A phenylalanine stood out from a helix at this site, flanked by charged side chains and close to a loop bearing leucine and proline. The target was a phage-related protein from Pseudomonadota, possibly one domain of it, and the binder was a nanobody.

Target sequence: MKRIEFRGTALVDLRDFPQSIKRDAGFQLDKVQNGLPPDDFKPMKTIGAGVVELRVRDESGAFRVVYVAKFESAIYLLHCFQKKTPKGRQA

Starting nanobody: EVQLVESGGGLVQPGGSLRLSCAASGFTSVDGSEYWVRQAPGKGLEWVATINWKNGKKYYVDSVKGRFTISRDNAKKSLYLQMNSLRAEDTAVYYCARYVRERDRVTGETDPRFYRGQGTLVTVSS

This is the structural model for those sequences.
């Protein structure tokens, strides 16, 4: 089971997520620590080999956790953010 | 009691096809992704495919894309892996697996649980 390492502001940003989102993201990351993919994700090959965008959402919004898990010793969380609502495109 | 039982393995020539099945019983929750993982001789477990329990979206390790198809029959509570264009490097014990959230009756906290069966052997050889 791999440990989680945080880079940049990723830990602070993750801690600022809503509690339900943090709980869901933790469950998905536990899967990744055991070598399994999360329920909803996108490979981010243009950013780098092994980089993945974990996707979680609830009624408060859509959230993203970008990580790399190709290394044997750890999973590196690179970036955590809320996806902006695409308001105004209907106009 | 929770059980996962794999079947459908066997000996097949390169280029051949097999269909693996997984029967699940004893689960009280439908929440959680379903997986196929495999273990080649002398190697660790490798994730092969998953299907999202909510929306049915399918994901594959790059080495099997275009050759393997994961599917689920909700009425039968069965998971399948259709394996086409098999190669020698696909030789492994294949396991179906579930990763679920289970609530602890004492603490009220949810704990992740990983379940897998005993596996079914697939040998791809001339």
């Amino acid at each position: 089971m791999k440990r989680i390492e945080f880079r940049g502001t990723a830990l602070v940003d993750l801690r600022d997520f809503p509690q339900s989102i943090k709980r869901d993201a933790g469950f998905q990351l536990d899967k990744v620590q055991n070598g399994l993919p999360p329920d909803d994700f996108k490979p981010m090959k243009t950013i780098g080999a092994g980089v993945v965008e974990l996707r979680v959402r609830d009624e408060s919004g859509a959230f993203r956790v970008v990580y790399v898990a190709k290394f044997e010793s750890a999973i590196y969380l690179l970036h955590c953010f809320q996806k902006k609502t695409p308001k105004g495109r209907q106009a | 009691e929770v059980q996962l039982v794999e079947s459908g393995g066997g000996l097949v020539q390169p280029g051949g096809s097999l269909r693996l099945s997984c029967a699940a019983s004893g689960f009280t929750s439908v929440d959680g992704s379903e997986y196929w993982v495999r273990q080649a001789p002398g190697k660790g477990l490798e994730w092969v495919a998953t299907i999202n329990w909510k929306n049915g979206k399918k994901y594959y390790v790059d080495s099997v894309k275009g050759r393997f198809t994961i599917s689920r029959d909700n009425a039968k509570k069965s998971l399948y892996l259709q394996m086409n264009s098999l190669r020698a490097e696909d030789t492994a014990v294949y396991y179906c697996a579930r990763y679920v959230r289970e609530r602890d009756r004492v603490t009220g906290e949810t704990d992740p649980r990983f379940y897998r069966g005993q596996g079914t052997l697939v040998t791809v050889s001339s």

All interfaces were computer models, and all effects on binding were predicted from them, not measured. Numbering ran sequentially along each chain, without an antibody scheme.

At the start, the binder's CDR3 loop covered the target helix around Phe27. CDR1 and framework residue Trp47 met target Leu36 and Pro37, while CDR2 reached target Asp39, Asp40 and Phe41.

## Variant 1: S33G, Y35D, R101Q

With S33G, Y35D and R101Q, predicted affinity was far lower than at the start. In CDR1, Ser33 had hydrogen-bonded to target Asp39, and Tyr35 had rested on target Leu36 and Pro37, bonding to the latter's backbone. In CDR3, Arg101 had formed a salt bridge with target Asp24. The variant could not be placed reliably on the target, and no single mutation could be blamed.

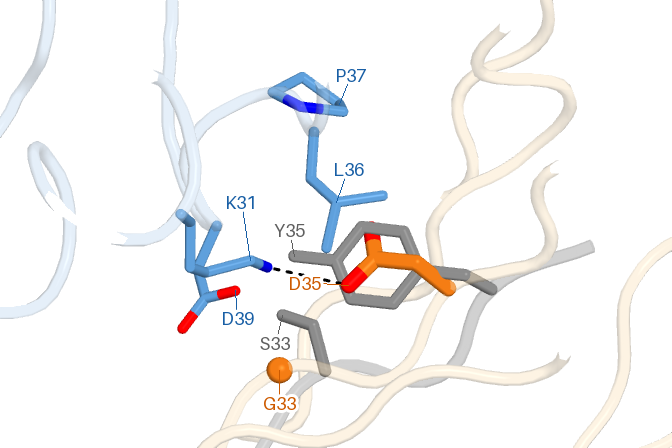
Y35D and S33G near target Lys31, Leu36, Pro37 and Asp39, with old side chains gray, new ones orange and target residues blue. The close-ups each come from a single predicted structure, whose polar contacts are dashed; the description keeps to bonds found in a majority of the models.

## Variant 2: N52G, Y59N, Y99L

The combination of N52G, Y59N and Y99L scored far below the start, with no dependable binding geometry. In CDR2, Asn52 had hydrogen-bonded to the backbone of target Asp39, and Tyr59 had lain against target Phe41. Tyr99 in CDR3 had spanned target Phe27, Asp30, Lys31 and Leu36. Losing both rings probably removed much of the packing.

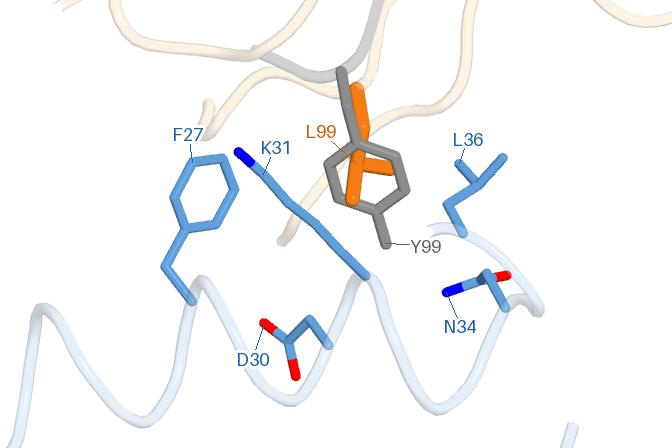
Y99L among target Phe27, Asp30, Lys31, Asn34 and Leu36.

## Variant 3: N52R

N52R alone had a strongly negative predicted effect. A long, charged side chain replaced the compact amide that had bonded to the backbone of target Asp39. Arginine may have been hard to accommodate in this version of the binder, but the model was too uncertain to show why.

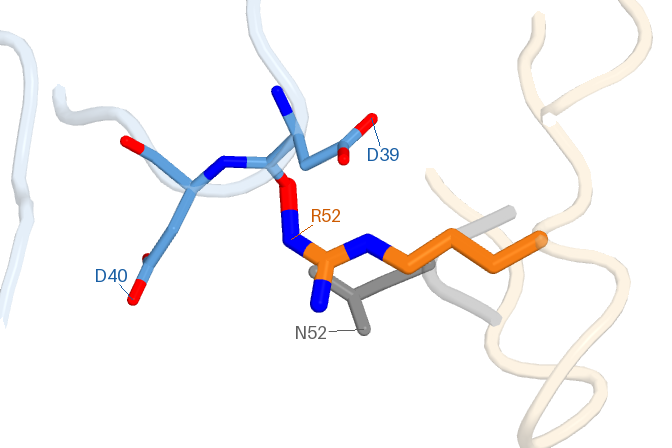
N52R beside target Asp39 and Asp40.

## Variant 4: V30N

V30N left predicted affinity essentially unchanged and was not kept. Neither side chain at this CDR1 position consistently touched the target. New contacts elsewhere, from binder Ser33 to target Lys31 and from binder Tyr59 to the backbone of target Phe41, brought no evident benefit.

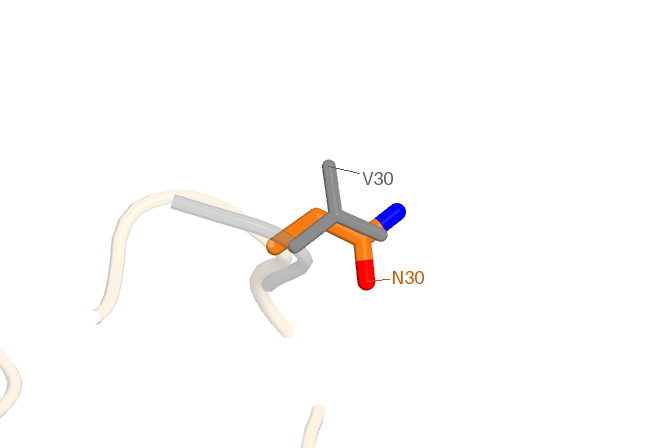
V30N, with no target residue close enough to draw.

## Variant 5: W53Y, V100Y, P112W

Together, W53Y, V100Y and P112W lowered predicted affinity sharply. Binder Trp53 and Val100 had only grazed target Asp39 and Phe27, respectively, whereas Pro112 in CDR3 had sat against target Phe27 and Asp30. Larger rings may have crowded the helix, although no trustworthy arrangement emerged to confirm this.

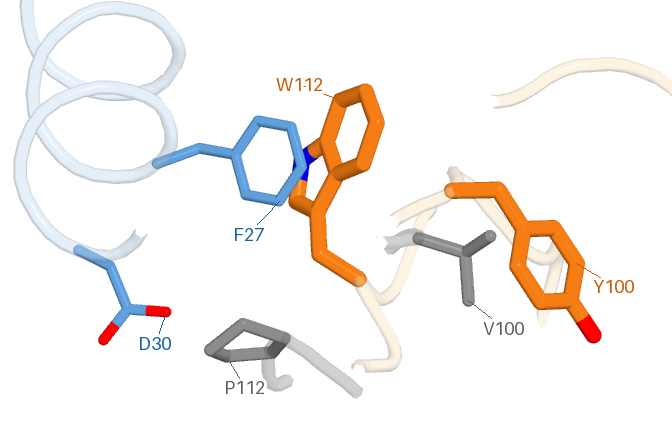
P112W and V100Y near target Phe27 and Asp30.

## Variant 6: R105S

R105S scored about level with the start and was set aside. This CDR3 position lacked a lasting target contact before and after. Target Asp40 exchanged its hydrogen bond with binder Tyr59 for a salt bridge with binder Lys57, and binder Arg101 lost its packing against target Asp24.

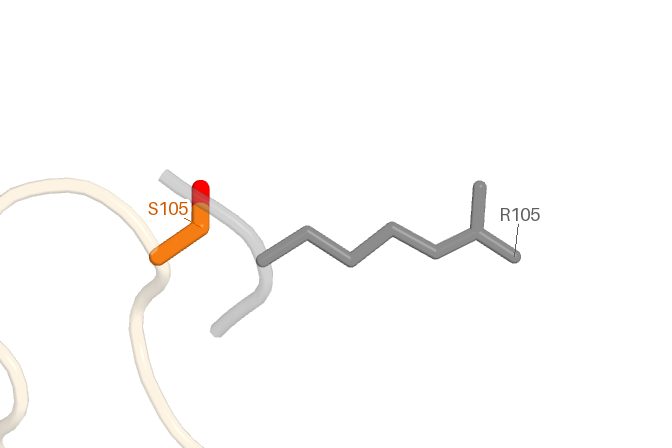
R105S, with no target residue within drawing range.

## Variant 7: Y59N, R101K, F114E

The predicted effect of Y59N, R101K and F114E was strongly negative, and the complex was poorly defined. The mutations removed the binder rings that had touched target Phe41 and Leu36 and altered the partner of target Asp24. Glutamate would be a poor neighbour for the nonpolar leucine, but its contribution was not isolated.

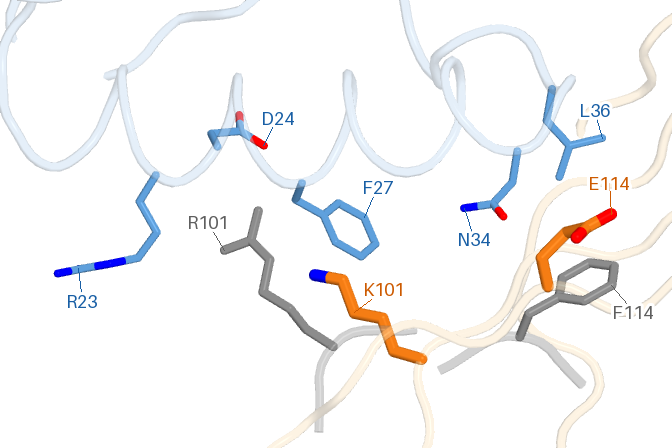
R101K and F114E with target Arg23, Asp24, Phe27, Asn34 and Leu36.

## Variant 8: Y35L, N52L, Y59F

Predicted affinity fell steeply with Y35L, N52L and Y59F. Each removed a polar group, and these had hydrogen-bonded to the target's Pro37 backbone, Asp39 backbone and Asp40, respectively. Nonpolar bulk apparently could not substitute, though the new contacts remained unresolved.

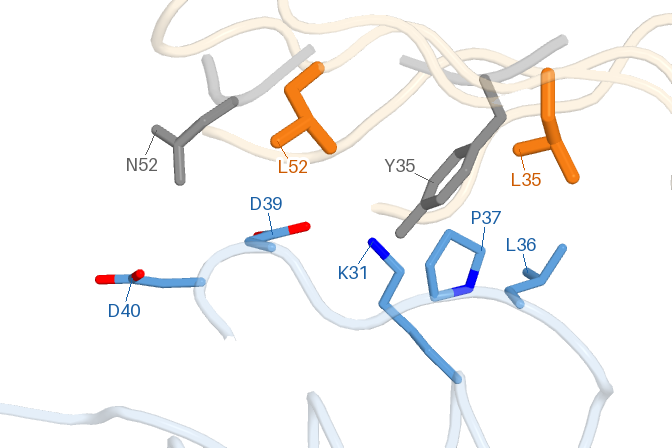
Y35L and N52L with target Lys31, Leu36, Pro37, Asp39 and Asp40.

## Variant 9: Y59N

On its own, Y59N scored below the start and left the binder's placement uncertain. The tyrosine had both hydrogen-bonded to target Asp40 and packed against target Phe41. Asparagine can form hydrogen bonds, but probably lacked the reach and surface to do both jobs.

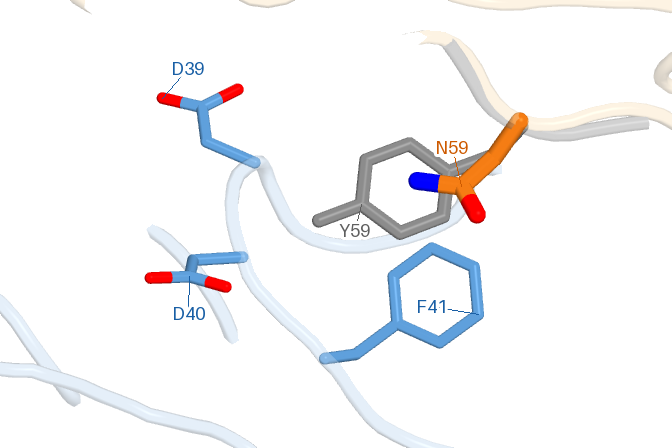
Y59N beside target Asp39, Asp40 and Phe41.

## Variant 10: P112L

P112L had a negative predicted effect. Proline had touched target Phe27 and Asp30, while leucine gave no reliable model. Because proline restricts the backbone, the mutation may have disturbed the shape of CDR3 as well as its fit.

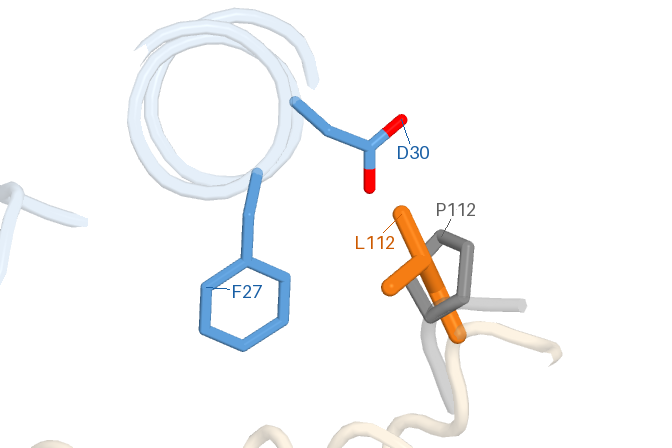
P112L near target Phe27 and Asp30.

## Variant 11: R101L

With R101L, predicted affinity was much lower, and no convincing complex emerged. Arginine had lain against target Phe27 while pairing its charge with target Asp24. Leucine offered only nonpolar surface, suggesting that the charge or the longer reach mattered.

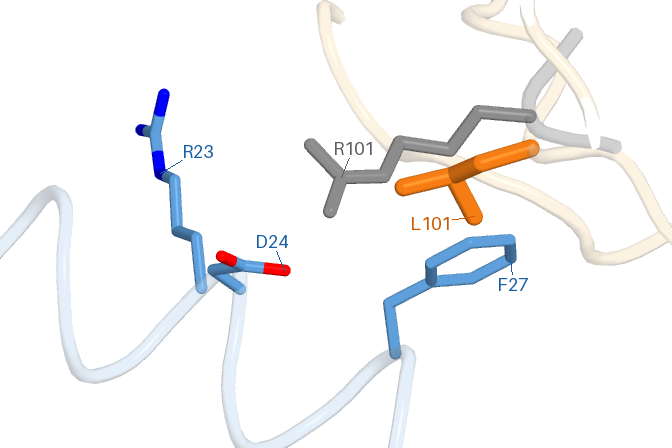
R101L near target Arg23, Asp24 and Phe27.

## Variant 12: Y59D

Y59D scored far below the start, a larger drop than Y59N had caused. Both removed the ring beside target Phe41, but aspartate also brought negative charge toward target Asp39 and Asp40. Repulsion was a plausible extra cost, although the geometry was unsettled.

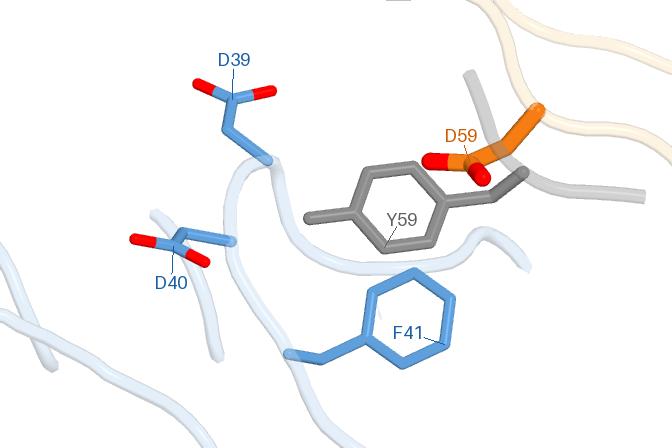
Y59D beside target Asp39, Asp40 and Phe41.

## Variant 13: V30S, V100P, F114Y

Together, V30S, V100P and F114Y raised predicted affinity, and this variant became the best design so far. In the binder, Ser30 made no regular target contact, and Pro100 only brushed target Phe27, as valine had. Tyr114 lightly touched target Asn34 and Leu36, where phenylalanine had packed against the leucine.

Binder Ser33 gained contacts with target Lys31, while binder Arg101 and Pro112 lost packing against target Asp24 and Phe27, respectively. These exchanges did not clearly explain the gain. Proline may have steadied CDR3, but none of the three mutations was tested alone.

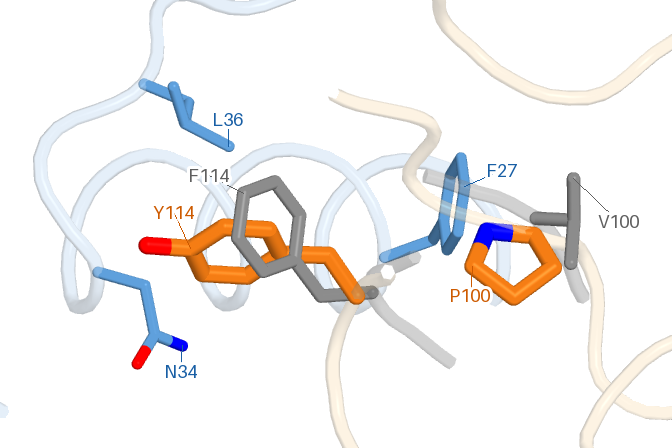
F114Y and V100P near target Phe27, Asn34 and Leu36.

## Variant 14: Y99L

Y99L scored far below the best design so far. The tyrosine had nestled among target Phe27, Asp30, Lys31 and Leu36 and hydrogen-bonded to Asp30 and Asn34. Leucine, lacking both ring and hydroxyl, presumably could not satisfy this mixed surface, and the binder had no well-defined position.

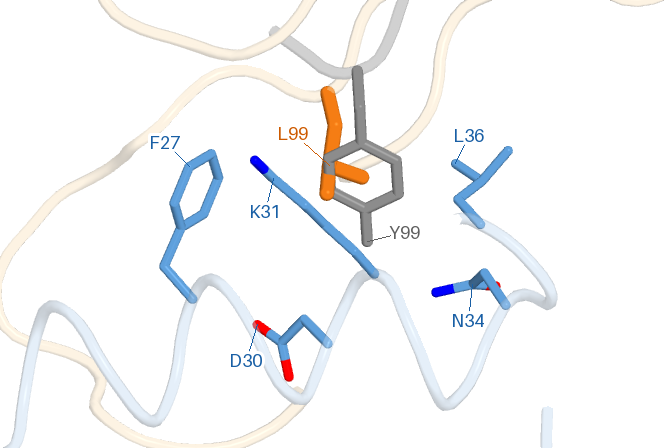
Y99L with target Phe27, Asp30, Lys31, Asn34 and Leu36.

## Variant 15: Y99D

The predicted effect of Y99D was strongly negative. Aspartate kept contact with target Phe27 and formed a salt bridge with Lys31, but lost tyrosine's other contacts and approached the like charge of target Asp39. The binder shifted, bringing its Pro100 and Arg105 onto target Phe27 and breaking CDR1 hydrogen bonds to target Lys31 and Pro37. The new charge pair apparently could not repay these losses.

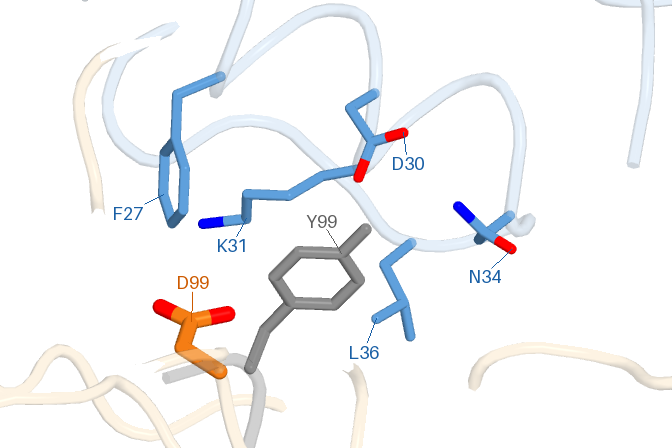
Y99D among target Phe27, Asp30, Lys31, Asn34 and Leu36.

## Variant 16: G32D

G32D scored above the best design so far and was carried forward. Neither glycine nor aspartate at this CDR1 position made a persistent target contact, so direct contacts did not explain the result. An effect on loop shape or charge balance was possible.

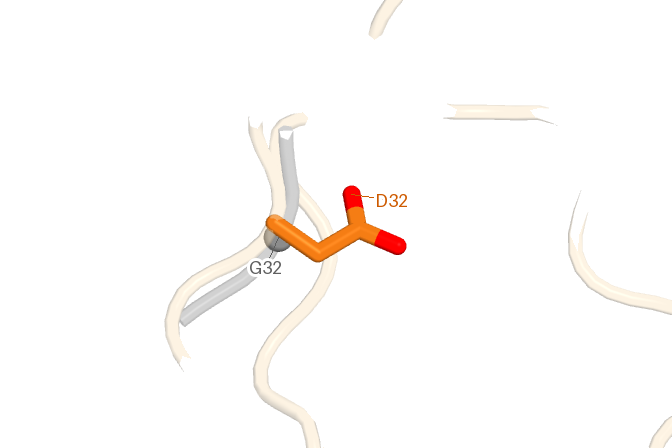
G32D, with no target residue near enough to show.

## Variant 17: Y59H, Y99K, R101K

With Y59H, Y99K and R101K, predicted affinity was far lower, and the complex could not be modelled with confidence. The binder tyrosines had packed against target Phe41 and Phe27, and Arg101 had by now paired with both target Asp24 and Asp39. Losing Tyr99 was a likely contributor, given its earlier single mutations.

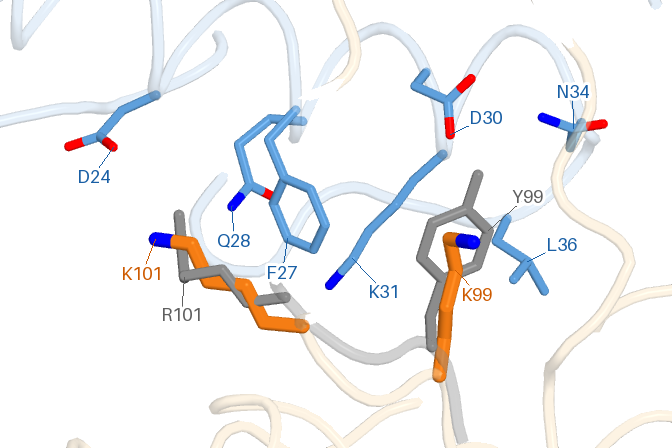
Y99K and R101K with target Asp24, Phe27, Gln28, Asp30, Lys31, Asn34 and Leu36.

## Variant 18: N52R

N52R, made in the best design so far, had a positive predicted effect and was kept. Arginine preserved the hydrogen bond to the backbone of target Asp39 and added packing against that residue. Binder Tyr99 and Tyr114 settled against target Asn34, while binder Ser33 released target Lys31 and binder Tyr35 lost its bond to the target's Pro37 backbone.

The same mutation had scored far below the start in variant 3, so its value seemed to depend on the intervening mutations. Binder Asp32 might have balanced the added positive charge, but this was not tested separately.

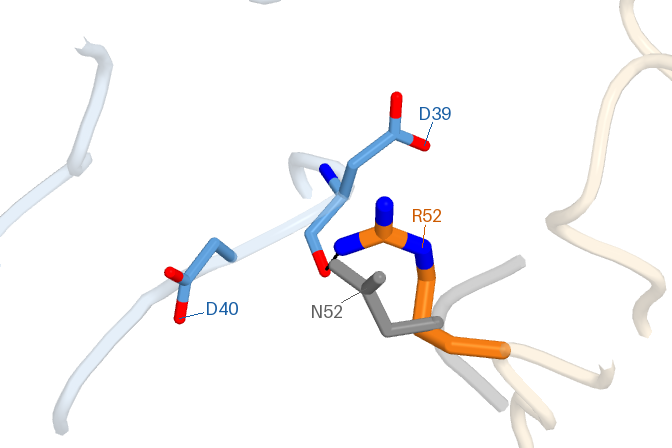
N52R near target Asp39 and Asp40.

## The resulting design

Variant 18 was the overall best, carrying V30S, G32D, N52R, V100P and F114Y. Its predicted affinity was far higher than that of the start, and its interface was modelled with moderate confidence.

Final nanobody: EVQLVESGGGLVQPGGSLRLSCAASGFTSSDDSEYWVRQAPGKGLEWVATIRWKNGKKYYVDSVKGRFTISRDNAKKSLYLQMNSLRAEDTAVYYCARYPRERDRVTGETDPRYYRGQGTLVTVSS

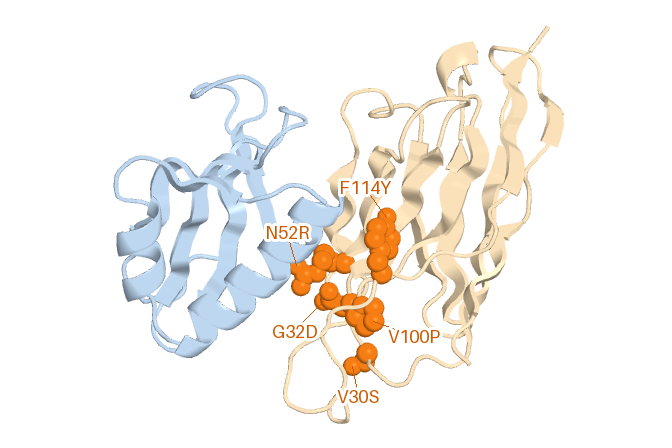
The whole final complex, with the target pale blue, the binder pale orange and side chains that differ from the start as orange spheres.

The predictions favored binder side chains that combined packing with polar bonding. At the target helix, these were Tyr99, which covered Phe27 and bonded to Asp30 and Asn34, and Arg101, which touched Phe27 and paired with Asp24. Binder aromatics Tyr35, Trp47 and Tyr114 covered the target's Leu36 and Pro37 patch, and binder Tyr59 met target Phe41. Target Asp39 took hydrogen bonds from binder Ser33 and position 52, where arginine was favored only alongside the other retained mutations.

The predictions disfavored smaller replacements for binder Tyr59 and Tyr99, including acidic ones near the target's aspartates, and leucine in place of Arg101 or Pro112. The favored designs kept those residues and varied the positions around them.